# Designing a minibinder against a HisA/HisF family protein

The surface covered by this binder is a patch of loops and short helical stretches, where exposed hydrophobic side chains lie beside acidic ones. It belongs to a HisA/HisF family protein from a Candidatus Verstraetearchaeota archaeon, and the sequence may be one domain of that protein.

Target: MLVIPAIDVKEGVVVQAFKGFRESYKPIESVLCDSREPLDVAKKFAELGFKALYVADLDSIMYGKLNLKLYEELGKLPVKVMLDAGVSTRQGVEKLLRCGVSQVVIGTEGIVDVEEVKEIFNEFDNNVALSLDLKEDKIISLSPLLCGKRPNEALKELINAPIKDVLLIDLAKVGSFLGIDLKQVMELKSVLKDGRLFVGGGVRGLDDILMLKRVSVDGVLVASALHRGLLKVSELKEMGLI

Starting binder, 71 residues: DDDDDDDDDDDERRRRRLMEYLEALVAMYQVASAMLRRSGGSGSSSARAALERAKRILKYLIRRVFRLLYF

Structure prediction before any mutation:
């Protein structure tokens, strides 16, 4: 299991995600990095020894404003970059992969047509991942087939495609330290079976991470706990989590 | 939320019209997606680009209508 820094970008800076109130997100304050520039923060996490990064471009997710220059710079980093830029089309996925990022994350929030997304997973295999975006225990989506469902039910609508990597991101818990819903995690693992599950939102500290390791979660997305020093990089290294 | 208390019948009609718009926009998006799937790589590049532009516009409109209905 890996700890993966989550980097949220808005209006050219790294922001502190909090409960999905994206319009109110403020620039980060971090014990790990003095800069708020996205590339500087990503380079710092790579230097600290993290093997993968999760990047969400909120301007692209919310408004369709792609930042290809940033994505190309991220793609040059010597770490796996998982990018959510709000793309859900074949052309959009291909464009982002050409920038050099390791994996494009397709969030349910931006899905209109489930069949289109299945075709993308058939074509791009391990270079795409599905994000199950939650608010109040329900899936956020532009698809009538997905919107308002529980995560395990929404995944069943898609699982006949070869989806190997799934992120469960609880937007209502991001930055809040409200803790992880293990029942929901285990329900998803039963649907996913041989796939990899990544979990984000509400991580309080090392105890939550160890609990997720016990249930065989493959990665944990973390932002606030790292920036506030509640998770020590040296401890994560000693435990083989980065 | 406070606006809904004042004009229930007008809000219900507005909501029904927004739902009809959403259904139409989603259907048009799905048709464009099906056309791109059928063309594969054999259609003209300008026709495929036009369909991709149409889908971007439709998704933008779908998102705006969705926000008016649910947020």
């Amino acid at each position: 299991m890996l700890v993966i820094p989550a980097i949220d970008v808005k209006e050219g800076v790294v922001v502190q995600a909090f409960k999905g109130f994206r319009e109110s997100y403020k620039p980060i304050e971090s014990v790990l990095c003095d800069s708020r520039e996205p590339l500087d923060v990503a380079k710092k996490f790579a230097e600290l020894g993290f093997k993968a990064l999760y990047v969400a471009d909120l301007d692209s997710i919310m408004y369709g404003k792609l930042n290809l220059k940033l994505y190309e710079e991220l793609g040059k980093l010597p770490v796996k970059v998982m990018l959510d830029a709000g793309v859900s089309t074949r052309q959009g996925v291909e464009k982002l992969l050409r920038c050099g990022v390791s994996q494009v994350v397709i969030g349910t929030e931006g899905i209109v047509d489930v069949e289109e997304v299945k075709e993308i997973f058939n074509e791009f295999d391990n270079n795409v991942a599905l994000s199950l975006d939650l608010k109040e225990d329900k899936i956020i989506s532009l698809s009538p087939l997905l919107c308002g469902k529980r995560p395990n039910e929404a995944l069943k609508e898609l699982i006949n495609a070869p989806i190997k990597d799934v992120l469960l991101i609880d937007l209502a818990k991001v930055g809040s330290f409200l803790g992880i819903d293990l029942k929901q995690v285990m329900e998803l693992k039963s649907v996913l079976k041989d796939g990899r599950l990544f979990v984000g939102g509400g991580v309080r500290g090392l105890d939550d991470i160890l609990m997720l390791k016990r249930v065989s979660v493959d990665g944990v997305l973390v932002a606030s706990a790292l920036h506030r020093g509640l998770l020590k990089v040296s401890e994560l290294k000693e435990m083989g989590l980065i | 939320d406070d606006d809904d208390d004042d004009d229930d019948d007008d809000d219900e009609r507005r909501r029904r019209r927004l739902m009809e718009y959403l259904e139409a926009l989603v259907a048009m998006y799905q048709v464009a997606s099906a056309m791109l799937r059928r063309s594969g790589g054999s259609g003209s590049s300008s026709a495929r680009a036009a369909l991709e532009r149409a889908k971007r516009i439709l998704k933008y409109l779908i998102r705006r209508v969705f926000r008016l209905l649910y947020f």

Binder helix 1 faces the target's V112, D113, E116 and E119, while helix 2 runs past its Q91, G86, G110 and L142. Every structure here is a model, and every outcome is a prediction from the modelled interface rather than a measurement.

Mutations always refer to the binder. Each variant is made from, and compared with, the reference: the best design so far.

## The acidic patch and neighboring loops

What happens with R37H in helix 1 and E52Y and K59M in helix 2? The variant is predicted to be highly damaging. In the reference, binder R37 forms a salt bridge with target D113, and binder E52 rests against target Q91. Binder K59 hydrogen-bonds to the target's S88 and the backbone of G86 and G110. Methionine cannot donate those bonds, and histidine is usually uncharged, but the variant has no reliable pose in which to check either explanation.

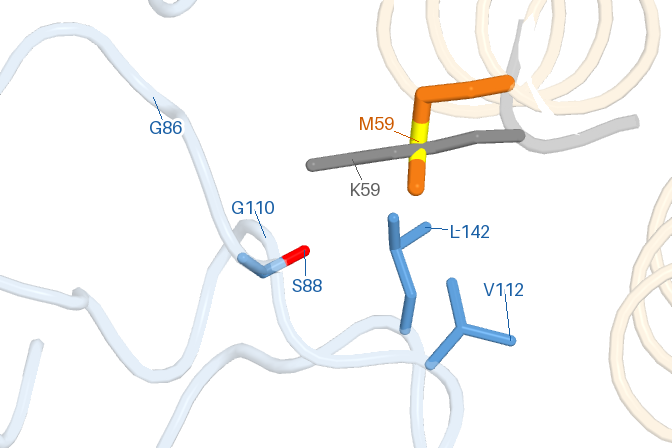
K59M near target G86, S88, G110, V112 and L142, with the old side chain gray, the new one orange and target residues blue. Only one of the repeated predictions is pictured each time, with dashes for its possible hydrogen bonds; some don't hold up in repeat predictions, and the text doesn't count them.

How do S33A in helix 1 and R67G and Y70H in helix 2 fare? They are predicted to stabilize the complex, and this variant becomes the reference. Binder position 33 trades a hydrogen bond to target D113 for packing against target E116, while binder V26 leaves target V112 and lies against P144. Alanine favors helices, which may help. Positions 67 and 70 make no lasting contact before or after, and no mutation can be credited alone.

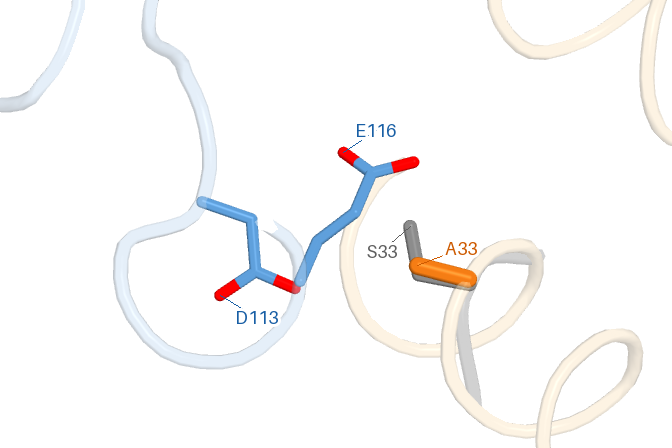
S33A beside target D113 and E116.

What about R37Y, K55R and K59F? The prediction is a large destabilization. Binder R55 keeps the lysine's salt bridge to target E116 and also reaches T89 and Q91. Binder Y37 still touches target E119 but cannot pair with D113, and binder F59 keeps the lysine's packing without its backbone hydrogen bonds. The lost polar contacts may outweigh the gains, which include a bond from binder R63 to the target's M62 backbone.

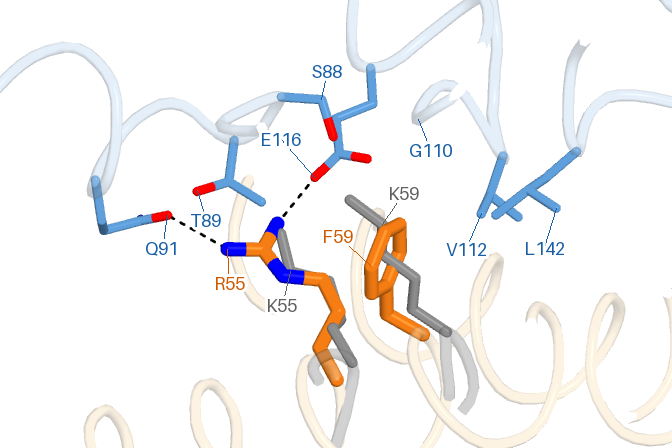
K59F and K55R with target S88, T89, Q91, G110, V112, E116 and L142.

## Around the target's V112 and L142

What follows from V26I in helix 1 with E52D, K59L and I62W in helix 2? This set is predicted to be very damaging. Binder I62 originally sits against target V112 and L142; tryptophan leaves V112 and spreads across E109, I140, S141 and L142. The pose shifts, possibly to accommodate the ring. Binder I26 gains target L142 and binder D52 bonds to target T89, but L59 loses the lysine's backbone bonds and binder F66 comes away from target L142.

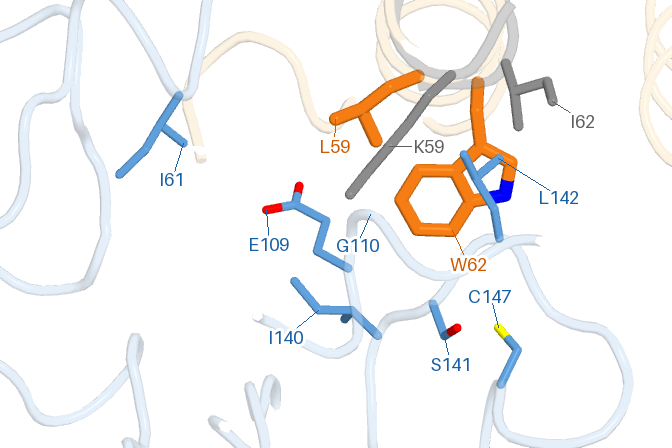
K59L and I62W near target E109, I140, S141 and L142, with the old binder superimposed on the new pose.

How does the complex respond to Y29E, E52V, K55S and I62F? It is predicted to be strongly destabilized, and no dependable pose emerges. In the reference, binder Y29 lies across the target's V112, D113 and E116 and hydrogen-bonds to E116. Glutamate there would face two acidic residues, just as K55S removes a neighboring salt bridge. Repulsion is a plausible cause, though the other two mutations may contribute.

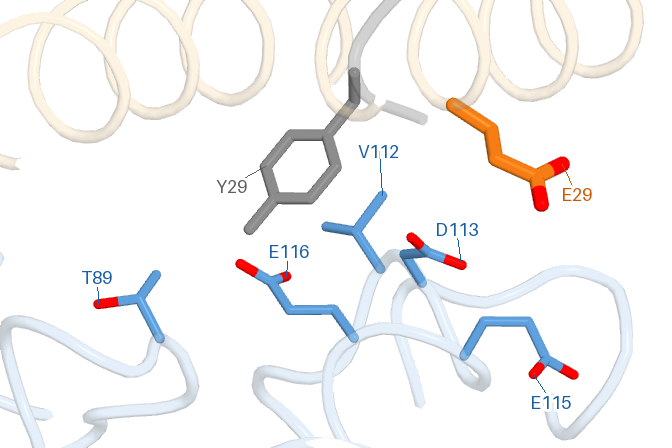
Y29E near target V112, D113 and E116, with the variant placed on the earlier design's pose.

And E52L, K55S and I62R? The predicted damage is severe. The model cannot place this binder with confidence, so the explanation rests on the old contacts. Serine gives up the charge pairing with target E116, and arginine brings a charge to where isoleucine met the target's hydrophobic V112 and L142.

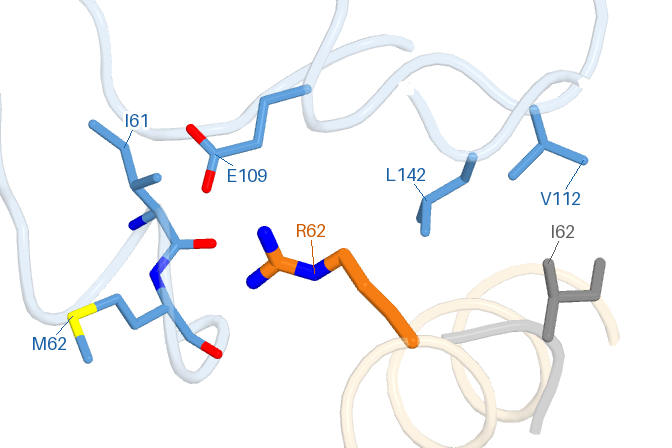
I62R near target E109, V112 and L142, with the variant placed on the earlier design's pose.

What if I62R comes with V26I and F66M instead? Again a large destabilization is predicted, with no trustworthy pose. Binder K55 is intact this time, which strengthens the suspicion that position 62 prefers a compact hydrophobic residue. However, the variant also alters binder V26, by target P144, and removes the ring of binder F66 from target L142 and C147.

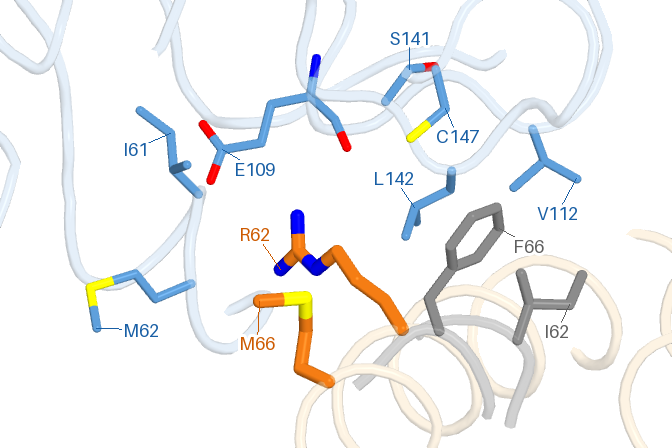
F66M and I62R near target V112, L142 and C147, with the variant placed on the earlier design's pose.

What comes of A33Y, E52R and R63D? The combination is predicted to be highly damaging, and its pose is uncertain. Tyrosine may crowd the spot where binder A33 meets target E116. Aspartate replaces the long side chain that binder R63 lays against target L142 and adds negative charge near an acidic surface.

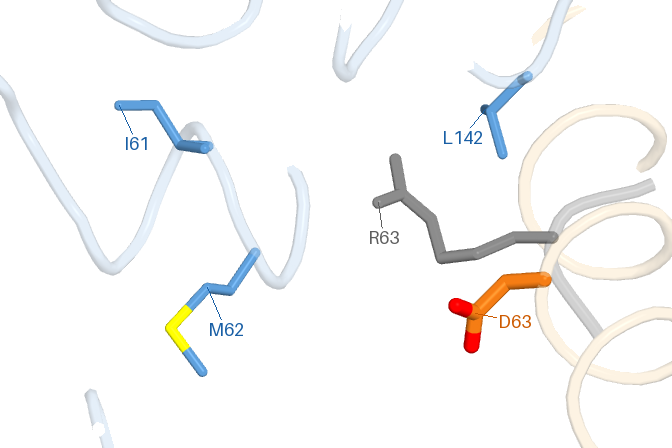
R63D near target I61, M62 and L142, with the variant placed on the earlier design's pose.

## The helix faces and the target's T89 loop

How do D8S in helix 1 and E52Q and K59D in helix 2 compare? They are predicted to destabilize the complex, though less than the preceding variant. Binder position 8 stays clear of the target, and Q52 loses contact with target Q91. The binder shifts, and its short D59 only grazes target T89. Helix 1 finds new contacts with target L142 and V112, but these apparently do not replace the lysine's packing and hydrogen bonds.

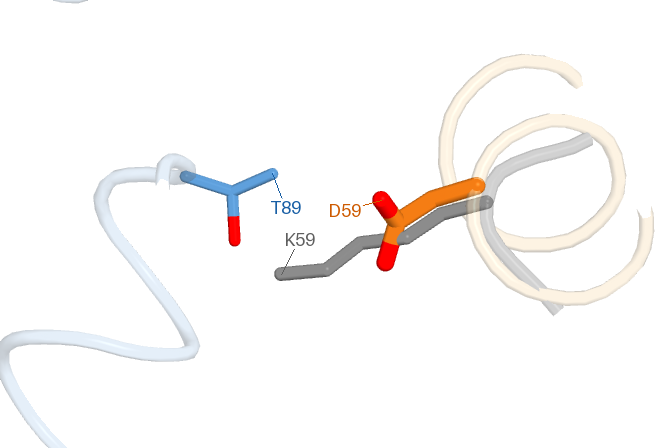
K59D beside target T89, with the old binder superimposed on the new pose.

What do Y29K, R37K and K59S do? A steep loss of stability is predicted, and the model settles on no convincing pose. Lysines might seem to suit the target's D113 and E116, but they lack tyrosine's flat ring and arginine's broad hydrogen-bonding tip. Serine at binder position 59 is probably too short to pack as lysine did.

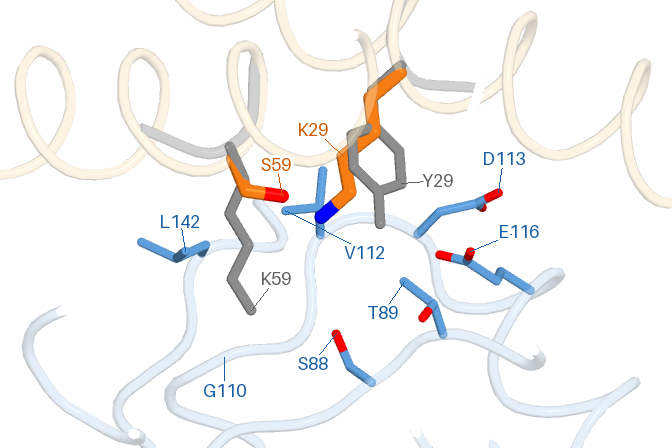
K59S and Y29K near target G110, V112, D113, E116 and L142, with the variant placed on the earlier design's pose.

Where do R37H, R48W and F66M lead? They are predicted to be very damaging. Binder M66 keeps the ring's partners, target L142 and C147, while binder W48 and F71 gain target Q91 and C147, respectively. Binder H37 still touches target E119, but the salt bridge to D113 is gone. That is the clearest loss and a likely contributor.

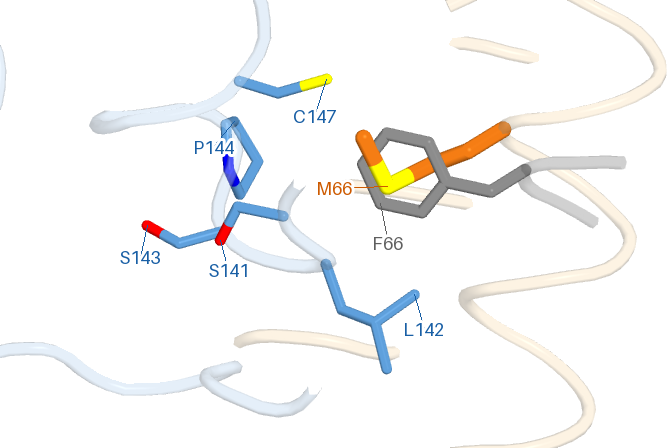
F66M with target S141, L142, S143, P144 and C147.

What is the effect of R37L, E52D and K59E? The model predicts strong destabilization and offers no reliable pose. Leucine cannot form the salt bridge to target D113. Glutamate at binder position 59 cannot donate hydrogen bonds to the target's G86 and G110 backbone, and may be repelled by the carbonyl oxygens there.

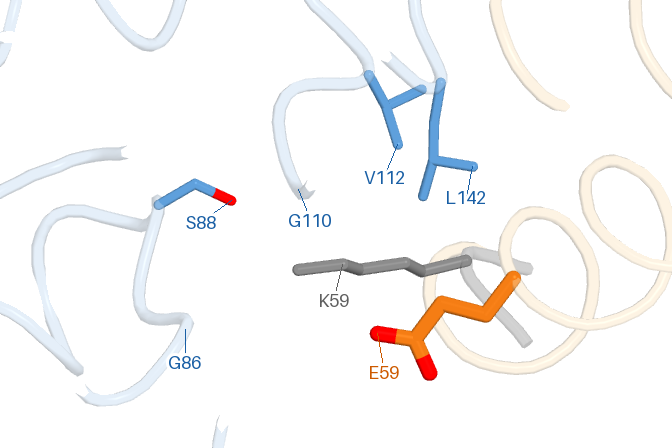
K59E near target G86, S88, G110, V112 and L142, with the variant placed on the earlier design's pose.

## Along helix 2 and the binder's periphery

How do E52Q, K59Y, F66Y and, at the binder's tip, F71Q perform? The set is predicted to be advantageous and becomes the reference. The pose shifts, and binder Y59 gives up the lysine's backbone bonds to lie against target T89 and V112. Binder Y66 keeps target L142, reaches M62 and uses its new hydroxyl to bond to E109. Binder Q52 and Q71 make no sustained contact.

Elsewhere, binder L22 meets target L142, binder V26 returns to target V112, and binder Q30 bonds to that valine's backbone. These same gains accompanied the K59D variant, which also had E52Q, so they seem insufficient alone. The tyrosines are plausible contributors, but neither is tested separately.

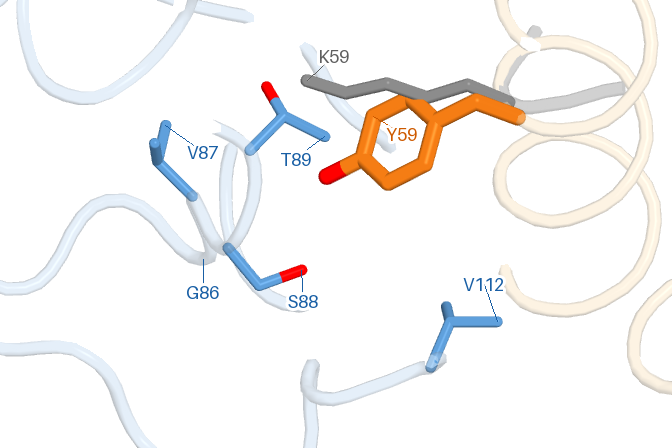
K59Y with target G86, V87, S88, T89 and V112, with the old binder superimposed on the new pose.

What about R16K and S39A in helix 1 with S45P in helix 2? They are predicted to be tolerated, leaving stability about the same, and are not carried forward. None of these positions holds a contact with the target before or after, which probably explains the indifference.

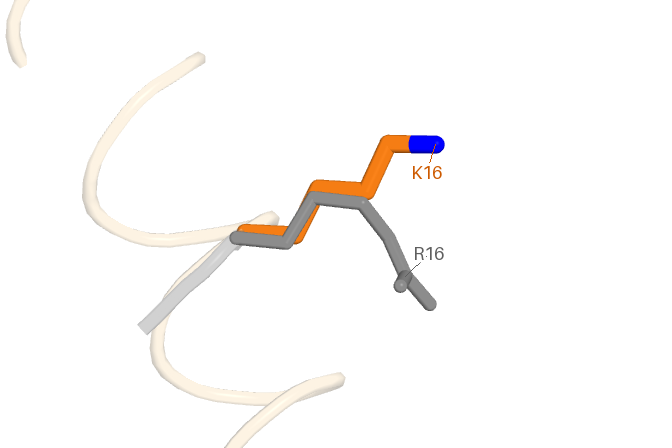
R16K, with no target residue close enough to be drawn.

What happens with R63T, Y66K and H70A in helix 2? Heavy damage is predicted, and the pose becomes uncertain. In the reference, binder R63 hydrogen-bonds to the backbone of target S60, I61 and G86, while binder H70 rests on target M62 and Y63. Threonine and alanine are probably too short to do the same, and lysine removes the Y66 ring from target M62 and L142.

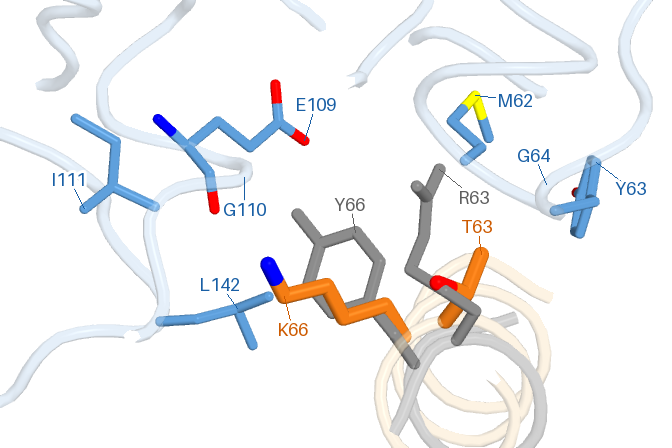
R63T and Y66K near target M62, Y63, E109 and L142, with the variant placed on the earlier design's pose.

## The assembled interface

The best design carries S33A, E52Q, K59Y, F66Y, R67G, Y70H and F71Q. It is predicted to form a far more stable complex than the starting binder, and its interface is modelled with confidence.

Final binder: DDDDDDDDDDDERRRRRLMEYLEALVAMYQVAAAMLRRSGGSGSSSARAALQRAKRILYYLIRRVYGLLHQ

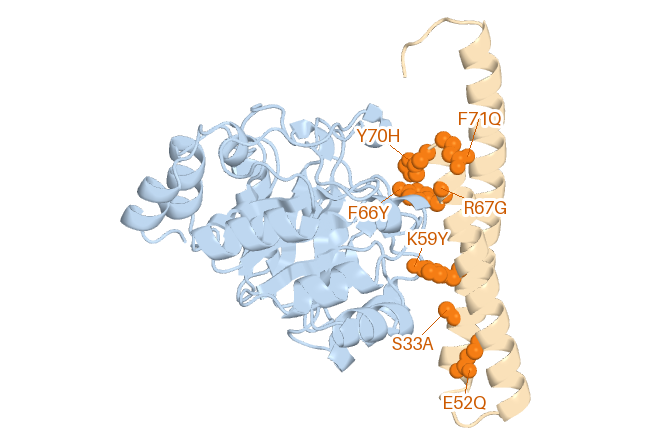
The final complex, with the target pale blue, the binder pale orange and side chains that differ from the start shown as orange spheres.

Because mutations always come in groups, preferences at single positions remain inferences. The predictions favor covering the target's V112 and L142 with hydrophobic side chains: binder L22, V26 and a compact I62. Against the target's acidic D113 and E116, they favor binder R37 and K55 for salt bridges and Y29 for both packing and hydrogen bonding. Along helix 2, they favor tyrosines at 59 and 66 together, an arginine at 63 that reaches the target's backbone, and H70 against target M62 and Y63.

The predictions argue against replacing binder R37 or Y29, putting bulk or charge at 62, shortening 55 or 63, and placing small or acidic residues at 59. Added contacts alone do not ensure a better predicted complex, especially when a salt bridge is lost along the way.